The target was a phosphopantetheine-binding protein from Eubacteriales, or possibly one domain of it.

Target sequence: MEEIMEKLLAYVTKSTNSKEIYSTDNIFEKGLVHSLFAMQLILYIEKEFDIELEDEELDFDKIKSVKDITELVYSKM

Starting antibody Fv, with heavy (HC) and light (LC) chains each numbered sequentially: VH: QVQLQQSGAELVRPGASVTLSCKASGYTFTDGAMHWVKQTPVHGLEWIGTIDPGNGKTAYNQKFKGKAILTAGKSSSTAYMELRSLTSEDSAVYYCTGNYGNSEYWGQGTLVTVSA VL: DVVMTQTPLSLPVSLGDQASISCRSSQSLLSSNGLTFLHWYLQKPGQSPNLLIYKVSDRASGVPDRFSGSGSGTDFTLKISRVEAEDLGVYFCSQIRPLSQTFGGGTKLEIK

Here is the predicted structure of the unmutated complex.
Amino acid sequence: MEEIMEKLLAYVTKSTNSKEIYSTDNIFEKGLVHSLFAMQLILYIEKEFDIELEDEELDFDKIKSVKDITELVYSKM
Amino acid sequence: QVQLQQSGAELVRPGASVTLSCKASGYTFTDGAMHWVKQTPVHGLEWIGTIDPGNGKTAYNQKFKGKAILTAGKSSSTAYMELRSLTSEDSAVYYCTGNYGNSEYWGQGTLVTVSA
Amino acid sequence: DVVMTQTPLSLPVSLGDQASISCRSSQSLLSSNGLTFLHWYLQKPGQSPNLLIYKVSDRASGVPDRFSGSGSGTDFTLKISRVEAEDLGVYFCSQIRPLSQTFGGGTKLEIK
């Protein structure tokens, strides 16, 4: 289901005021300077998809791209 | 241009509660999260918690769970922090800070003094 | 929690001096992709903190190039090549995890 990815791409693009984000882009390197966006992103993910991320999942390596986040969300639904 | 305007200084008694506000302007309030930070001479800067104003979801520093309650009013573009059961340890300057795009914005701070 | 320890607590300087501030974390801040979310803030007298350096070494918009950051793992340094009066204030390092942030205790840069 690509609905998860579409929502995440739209959210990240809008919230970072970016022109275009690819699903494989590292969102913390490409135009994003402040890791407080990670906090914002986690709150969005948990609410939008009605899931709770565990401490082990709260890792920049696991949330670095929309593709990775989509797979993580899918795995917990 | 982005501005975060915080409410004025508070002088309150122990045991009371106080609600601080942070009004955002110059960007769409629901596009960026709002964060709250406590500053004291003893502990320096401490992150209190974060709220997504679009959906009301919060996360808290464990130290401040039960002490701080974060809310937001979308129509007023204002974030709120209630501090409960005040003690002298709650005397501090409290900042709101937000991120939007590639930038970080800070309010001017609100001094809270808890005095018998 | 990740504890951030800054040294020195106070750094008296003359204008034009080089200044160096150290920040040490209790855990490595290196992720597997090489990113390190170690930031520096400056709080000038009577003002809020402002972001100065992000991701160890990247200057925030408007920050002059006399400010440089370096380090990796657990040890980080902020250097000011030629201190100017506008650089005086308290410097904080900070680390950010996806749902937490901690700060160093601060270093006051002041005229001796």
């Amino acid at each position: 289901m690509e609905e998860i990815m579409e929502k995440l791409l739209a959210y990240v693009t809008k919230s970072t005021n970016s022109k275009e984000i690819y699903s494989t882009d590292n969102i913390f390197e490409k135009g994003l300077v402040h890791s407080l966006f990670a906090m914002q992103l986690i709150l969005y993910i948990e609410k939008e998809f009605d899931i709770e991320l565990e401490d082990e999942e709260l890792d920049f390596d696991k949330i670095k791209s929309v593709k990775d986040i989509t797979e993580l969300v899918y795995s917990k639904m | 241009q982005v501005q975060l305007q915080q409410s004025g200084a508070e002088l309150v008694r122990p045991g009371a509660s106080v609600t601080l506000s942070c009004k955002a302007s110059g960007y769409t309030f629901t596009d960026g999260a709002m964060h709250w930070v406590k500053q004291t001479p003893v502990h320096g800067l401490e992150w209190i918690g974060t709220i997504d104003p679009g959906n009301g979801k919060t996360a808290y520093n464990q130290k401040f769970k039960g002490k701080a309650i974060l809310t937001a009013g979308k129509s007023s573009s204002t974030a709120y922090m209630e501090l409960r059961s005040l003690t002298s340890e709650d005397s501090a300057v409290y900042y709101c800070t937000g991120n939007y795009g590639n930038s970080e914005y800070w309010g001017q701070g609100t001094l809270v003094t808890v005095s018998a | 929690d990740v504890v951030m320890t800054q040294t020195p607590l106070s750094l008296p300087v003359s204008l034009g001096d080089q200044a160096s501030i150290s920040c040490r974390s209790s855990q490595s801040l290196l992720s597997s992709n090489g990113l390190t979310f170690l930031h520096w803030y400056l709080q000038k007298p009577g003002q809020s903190p402002n972001l100065l350096i992000y991701k160890v070494s990247d200057r925030a918009s408007g920050v002059p190039d006399r400010f440089s950051g370096s380090g990796s793992g657990t040890d980080f340094t902020l250097k000011i090549s030629r201190v100017e009066a506008e650089d005086l204030g308290v410097y904080f390092c900070s680390q950010i995890r996806p749902l937490s942030q901690t700060f160093g205790g601060g270093t006051k840069l002041e005229i001796k």

All structures and binding effects described here were computed, not measured.

In this binder, HC A59S was predicted to reduce binding. Alanine and serine alike only grazed target Leu43 from CDR-H2, and HC Glu104 gained packing against target Leu36. These contacts did not explain the decline, and the starting design remained the parent sequence.

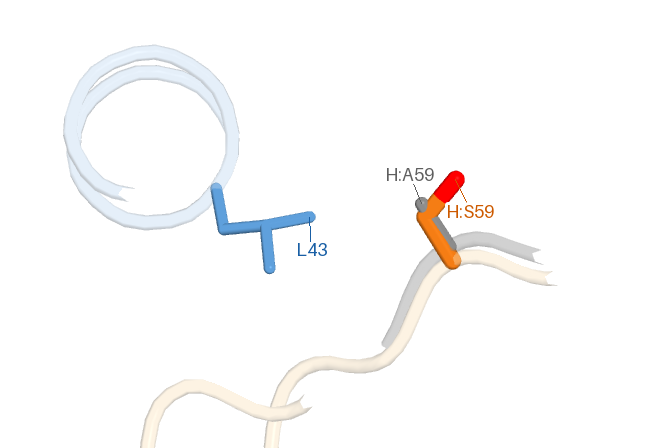
HC A59S beside target Leu43, with the old side chain in gray, the new one in orange and target residues in blue. Only one of the repeated predictions is pictured each time, with dashes for its possible hydrogen bonds; some don't hold up in repeat predictions, and the text doesn't count them.

For HC G32H, predicted binding went up, making this variant the parent sequence. Like the glycine before it, the CDR-H1 histidine hardly reached target Gln40, and hydrogen bonds to target Phe28, Gln40 and Asp61 disappeared elsewhere. The contacts did not account for the gain, though replacing a flexible glycine may have steadied the loop.

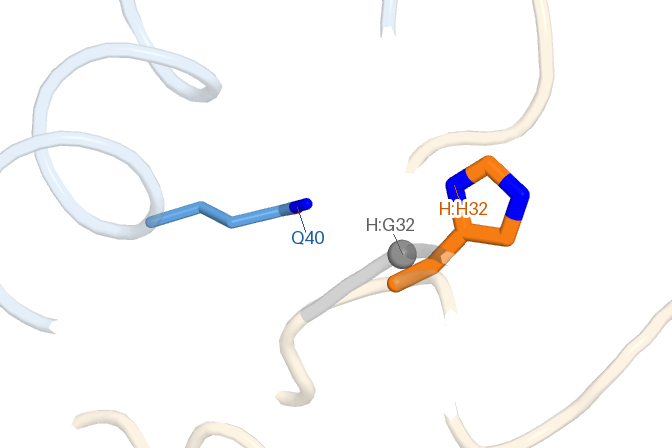
HC G32H near target Gln40.

The binder carrying HC H35N and LC S100P was predicted to fall far short of the parent sequence and was dropped. HC His35 had rested against target Met39, which LC Ser100 skimmed, but the variant could not be placed reliably on the target. Losing the ring may have uncovered the methionine, or proline may have distorted CDR-L3.

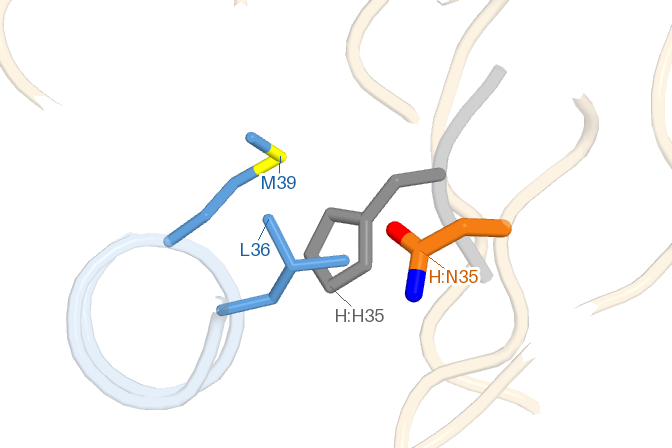
HC H35N with target Leu36 and Met39.

Modelling suggested that HC A33Q, HC N55W and LC N33E together severely hindered recognition, so none was kept. HC Ala33 had packed against target Gln40 and hydrogen-bonded to it through the backbone, HC Asn55 had leaned on target Lys47, and LC Asn33 had lain near target Asp61. With no dependable model of the new complex, crowding and charge repulsion were only possibilities.

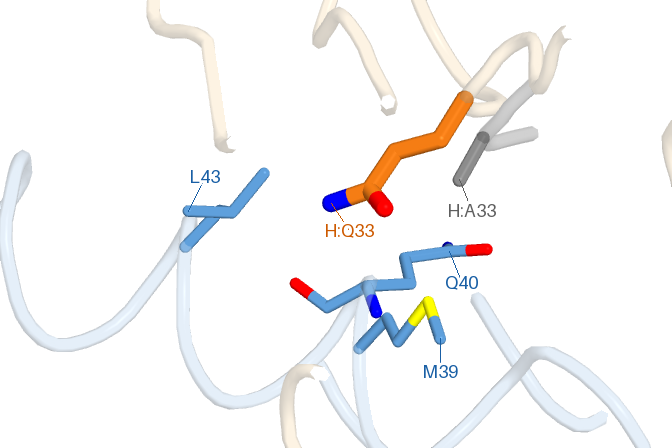
HC A33Q with target Met39, Gln40 and Leu43.

The HC D52N and LC N33S variant showed better predicted binding and became the parent sequence. HC Asn52 kept the aspartate's packing on target Leu43 and added hydrogen bonds to target Tyr11 and the Gln40 backbone. An amide can donate hydrogen bonds where a carboxylate cannot, which plausibly helped, although the swaps were not tested separately. LC Ser33 stayed peripheral, while HC Gly101 and Asn102 gained hydrogen bonds to the backbone of target His34 and Gly31, respectively.

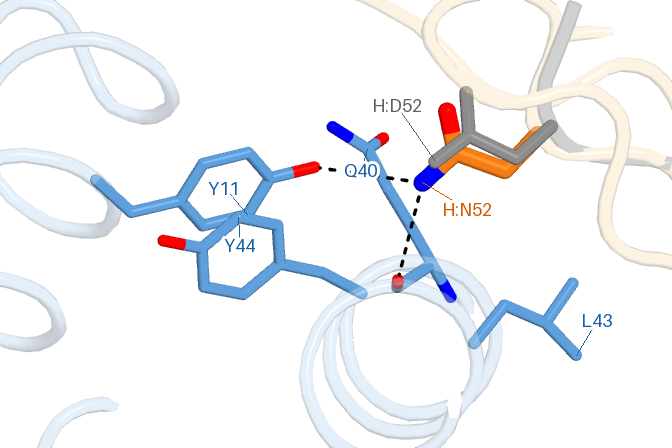
HC D52N with target Tyr11, Gln40, Leu43 and Tyr44.

Predicted affinity with HC H32S, HC A33N and LC L99T declined steeply, leaving the parent sequence in place. LC Leu99 had nestled against target Met39, Ile42 and Leu58, whereas the shorter, more polar threonine reached only Leu58. Both new HC residues still lay by target Gln40, but HC Asn52 lost its two hydrogen bonds. Thinner hydrophobic packing and a disturbed CDR-H2 could each have contributed.

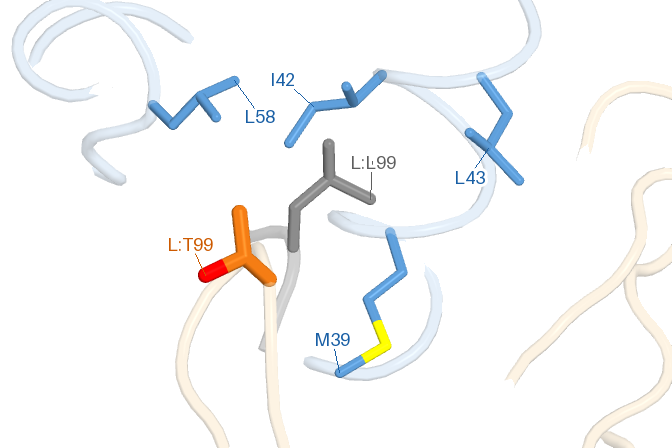
LC L99T with target Met39, Ile42, Leu43 and Leu58.

In this binder, HC A33I with LC F37M sharply reduced predicted binding, and both were discarded. LC Phe37 had spanned target Phe28, Ser35 and Phe60, but methionine retained only Phe60, suggesting that a broad ring suited this aromatic patch. HC Ile33 reached target Leu36 yet gave up the backbone hydrogen bond to target Gln40, and the HC Asn52 bonds vanished again.

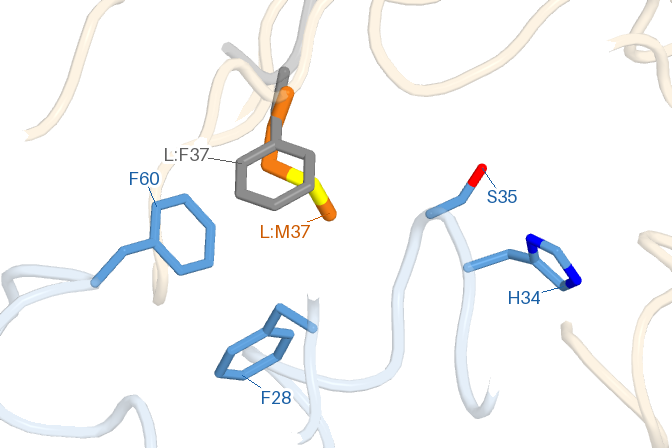
LC F37M with target Phe28, His34, Ser35 and Phe60.

For LC S31D, L35I and I96L, predicted binding went down, so the parent sequence stood. The two hydrophobic swaps preserved their packing, LC Ile35 on target Phe28 and Glu29, and LC Leu96 on target Ser35 and Leu36. However, where LC Ser31 had brushed target Asp61, the new aspartate sat close to target Asp59, a potentially repulsive pairing. Hydrogen bonds to target His34 and Asp61 were also lost.

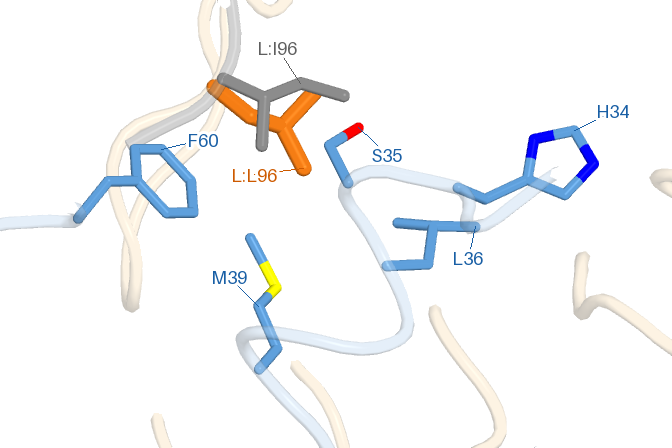
LC I96L with target His34, Ser35, Leu36, Met39 and Phe60.

The binder carrying LC I96V was predicted to roughly match the parent sequence, which it did not replace. Valine, one carbon shorter and similarly branched, still packed from CDR-L3 against target Ser35 and Leu36. The backbone hydrogen bond between HC Gly101 and target His34 disappeared at no evident cost.

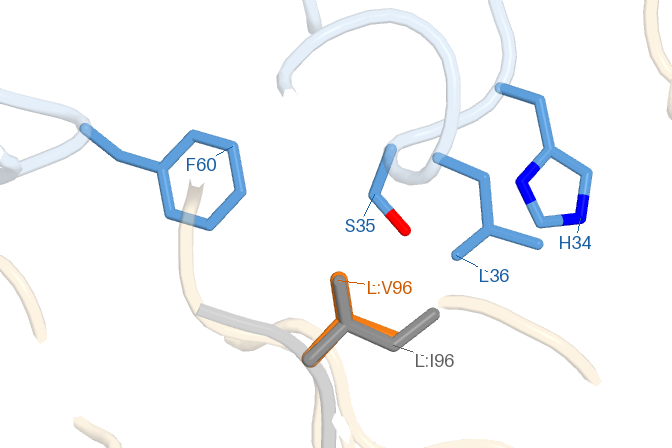
LC I96V with target His34, Ser35, Leu36 and Phe60.

Modelling suggested that HC D31E, LC S33R and LC P98A together greatly hindered recognition, and they were set aside. HC Glu31 preserved the salt bridge to target Lys14, but LC Arg33 brought positive charge close to target Lys64. LC Pro98 had fitted against target Leu58, Asp59, Phe60 and Ile63, with a backbone hydrogen bond to target Met39; alanine kept only the Leu58 contact. These changes, with the loss of the HC Asn52 bonds, apparently outweighed new hydrogen bonds from CDR-H3.

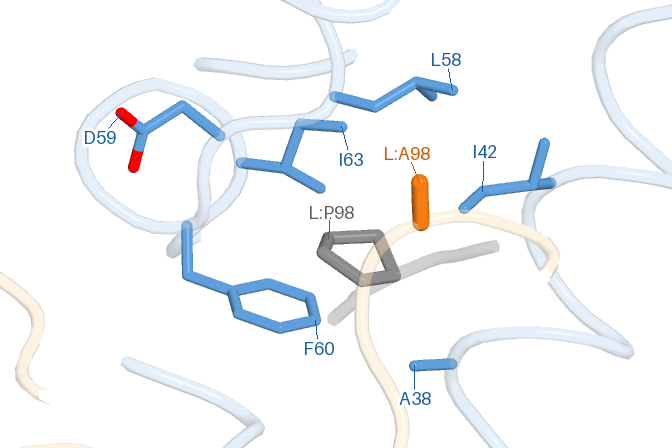
LC P98A with target Ala38, Ile42, Leu58, Asp59, Phe60 and Ile63.

The HC N99M and LC S100I variant showed poorer predicted binding and was not retained. HC Met99 packed on target His34 and Leu36 as asparagine had, and LC Ile100 came only into glancing contact with target Met39, like serine. The added hydrophobicity thus found no new partners, while HC Gly101 and Glu104 both lost their hold on target His34, a possible source of the decline.

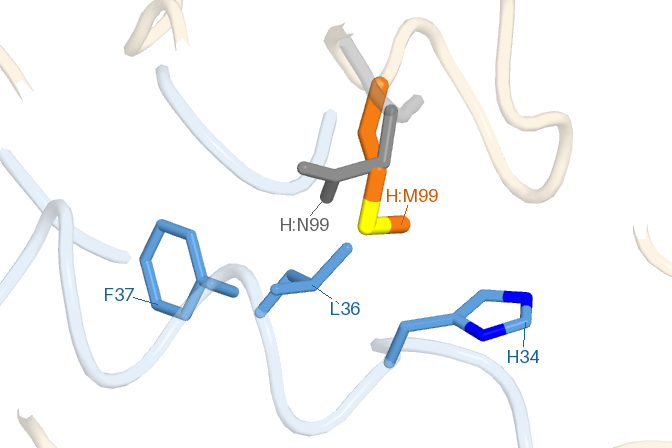
HC N99M with target His34, Leu36 and Phe37.

Predicted affinity with HC A33L and LC I96L fell well below that of the parent sequence, which was kept. LC Leu96 again preserved the packing on target Ser35 and Leu36. HC Leu33 reached target Met39 but lost the backbone hydrogen bond to target Gln40, while HC His35 left Met39 and HC Asn52 lost both hydrogen bonds. The larger side chain may have displaced its neighbors.

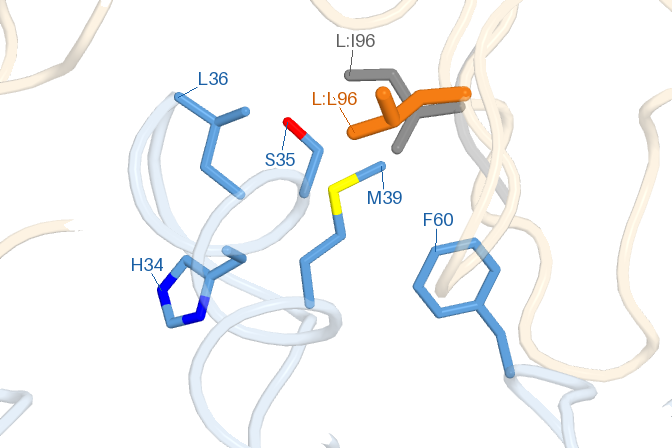
LC I96L beside target His34, Ser35, Leu36, Met39 and Phe60.

In this binder, HC A33Q with LC F37L was predicted to reduce binding greatly, and neither was adopted. HC Gln33 kept alanine's contacts with target Gln40, but LC Leu37 held only target Ser35 and Phe60, missing Phe28 as methionine had. Hydrogen bonds from HC Asn52, Gly101 and Asn102 to the target backbone also broke. Every variant that enlarged HC Ala33 had fared much worse, though always with other swaps present.

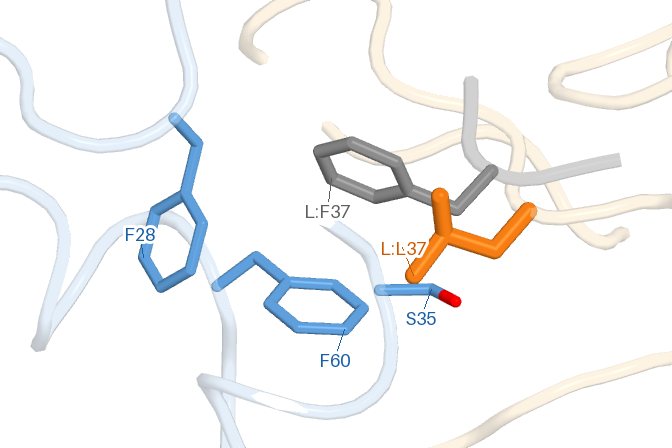
LC F37L with target Phe28, Ser35 and Phe60.

For HC N99G and G101L, predicted binding went down sharply, leaving the parent sequence unchanged. HC Asn99 had packed on target His34 and Leu36, and HC Gly101 had hydrogen-bonded to His34, backbone to backbone. No trustworthy arrangement emerged for the variant. Removing one side chain and adding another may have reshaped CDR-H3.

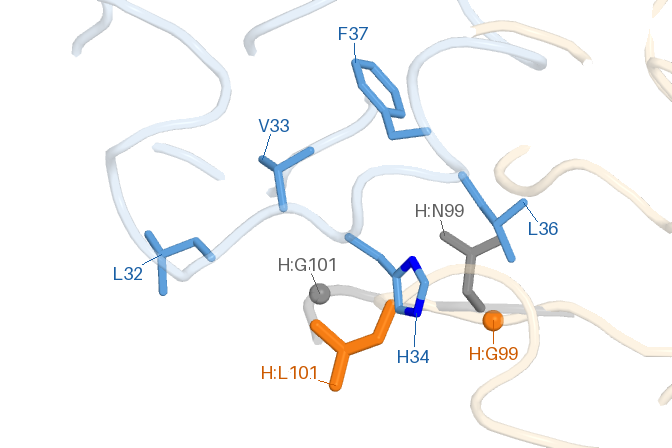
HC G101L and N99G laid onto the earlier design's pose, with target Leu32, Val33, His34, Leu36 and Phe37.

The binder carrying HC N55V, LC S32K and LC I96V was predicted to outperform the parent sequence, and all three swaps were kept. HC Val55 traded a hydrogen bond to the target Leu43 backbone for packing on target Tyr44, while still touching target Lys47. LC Lys32 kept the backbone hydrogen bond to target Asp61 and replaced serine's side-chain bond with packing; its charge may have suited this acidic region, though no salt bridge appeared. LC Val96 still met target Ser35 and Leu36. Since that swap had made little difference alone, the gain probably came from one or both of the others.

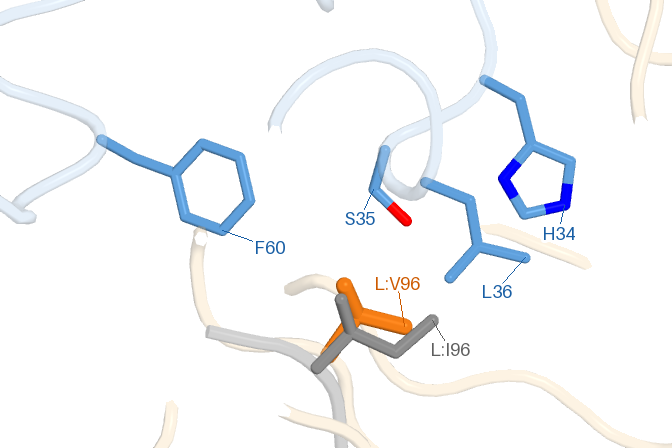
LC I96V beside target His34, Ser35, Leu36 and Phe60.

This variant was the best overall, with a confidently modelled interface and far better predicted binding than the starting design. It carried HC G32H, D52N and N55V, and LC S32K, N33S and I96V.

Final sequence: VH: QVQLQQSGAELVRPGASVTLSCKASGYTFTDHAMHWVKQTPVHGLEWIGTINPGVGKTAYNQKFKGKAILTAGKSSSTAYMELRSLTSEDSAVYYCTGNYGNSEYWGQGTLVTVSA VL: DVVMTQTPLSLPVSLGDQASISCRSSQSLLSKSGLTFLHWYLQKPGQSPNLLIYKVSDRASGVPDRFSGSGSGTDFTLKISRVEAEDLGVYFCSQVRPLSQTFGGGTKLEIK

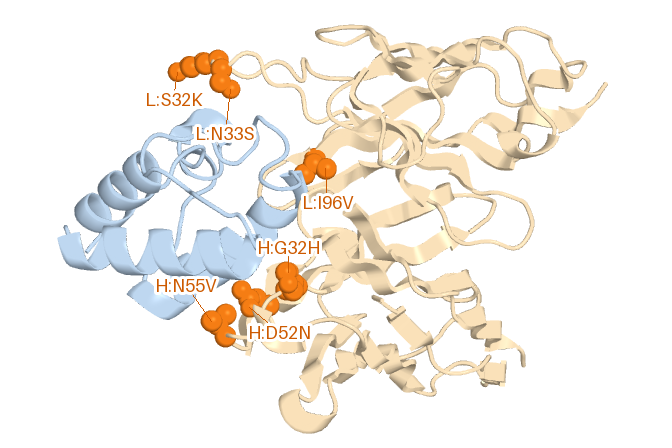
The final complex, with the target in pale blue, the binder in pale orange and side chains that differ from the start as orange spheres.

Overall, the predictions favored snug hydrophobic cover for the target's nonpolar surface: LC Pro98 and Leu99 over target Met39, Ile42, Leu58, Phe60 and Ile63, HC His35 against target Leu36 and Met39, and aromatic LC Phe37 between target Phe28 and Phe60. Either isoleucine or valine served at LC position 96.

Around that core, they favored a small residue at HC 33 beside target Gln40, histidine at HC 32, an amide at HC 52 to bond with target Tyr11 and Gln40, and valine at HC 55 by target Tyr44. HC Asn99, Gly101 and Glu104 held target His34, HC Asp31 and Lys57 formed salt bridges with target Lys14 and Glu46, and LC Lys32 and Ser33 met target Asp61. The predictions disfavored variants that enlarged HC Ala33, trimmed LC Phe37, Pro98 or Leu99, or placed like charges beside target Asp59 or Lys64, although most of these lessons rested on swaps made in combination.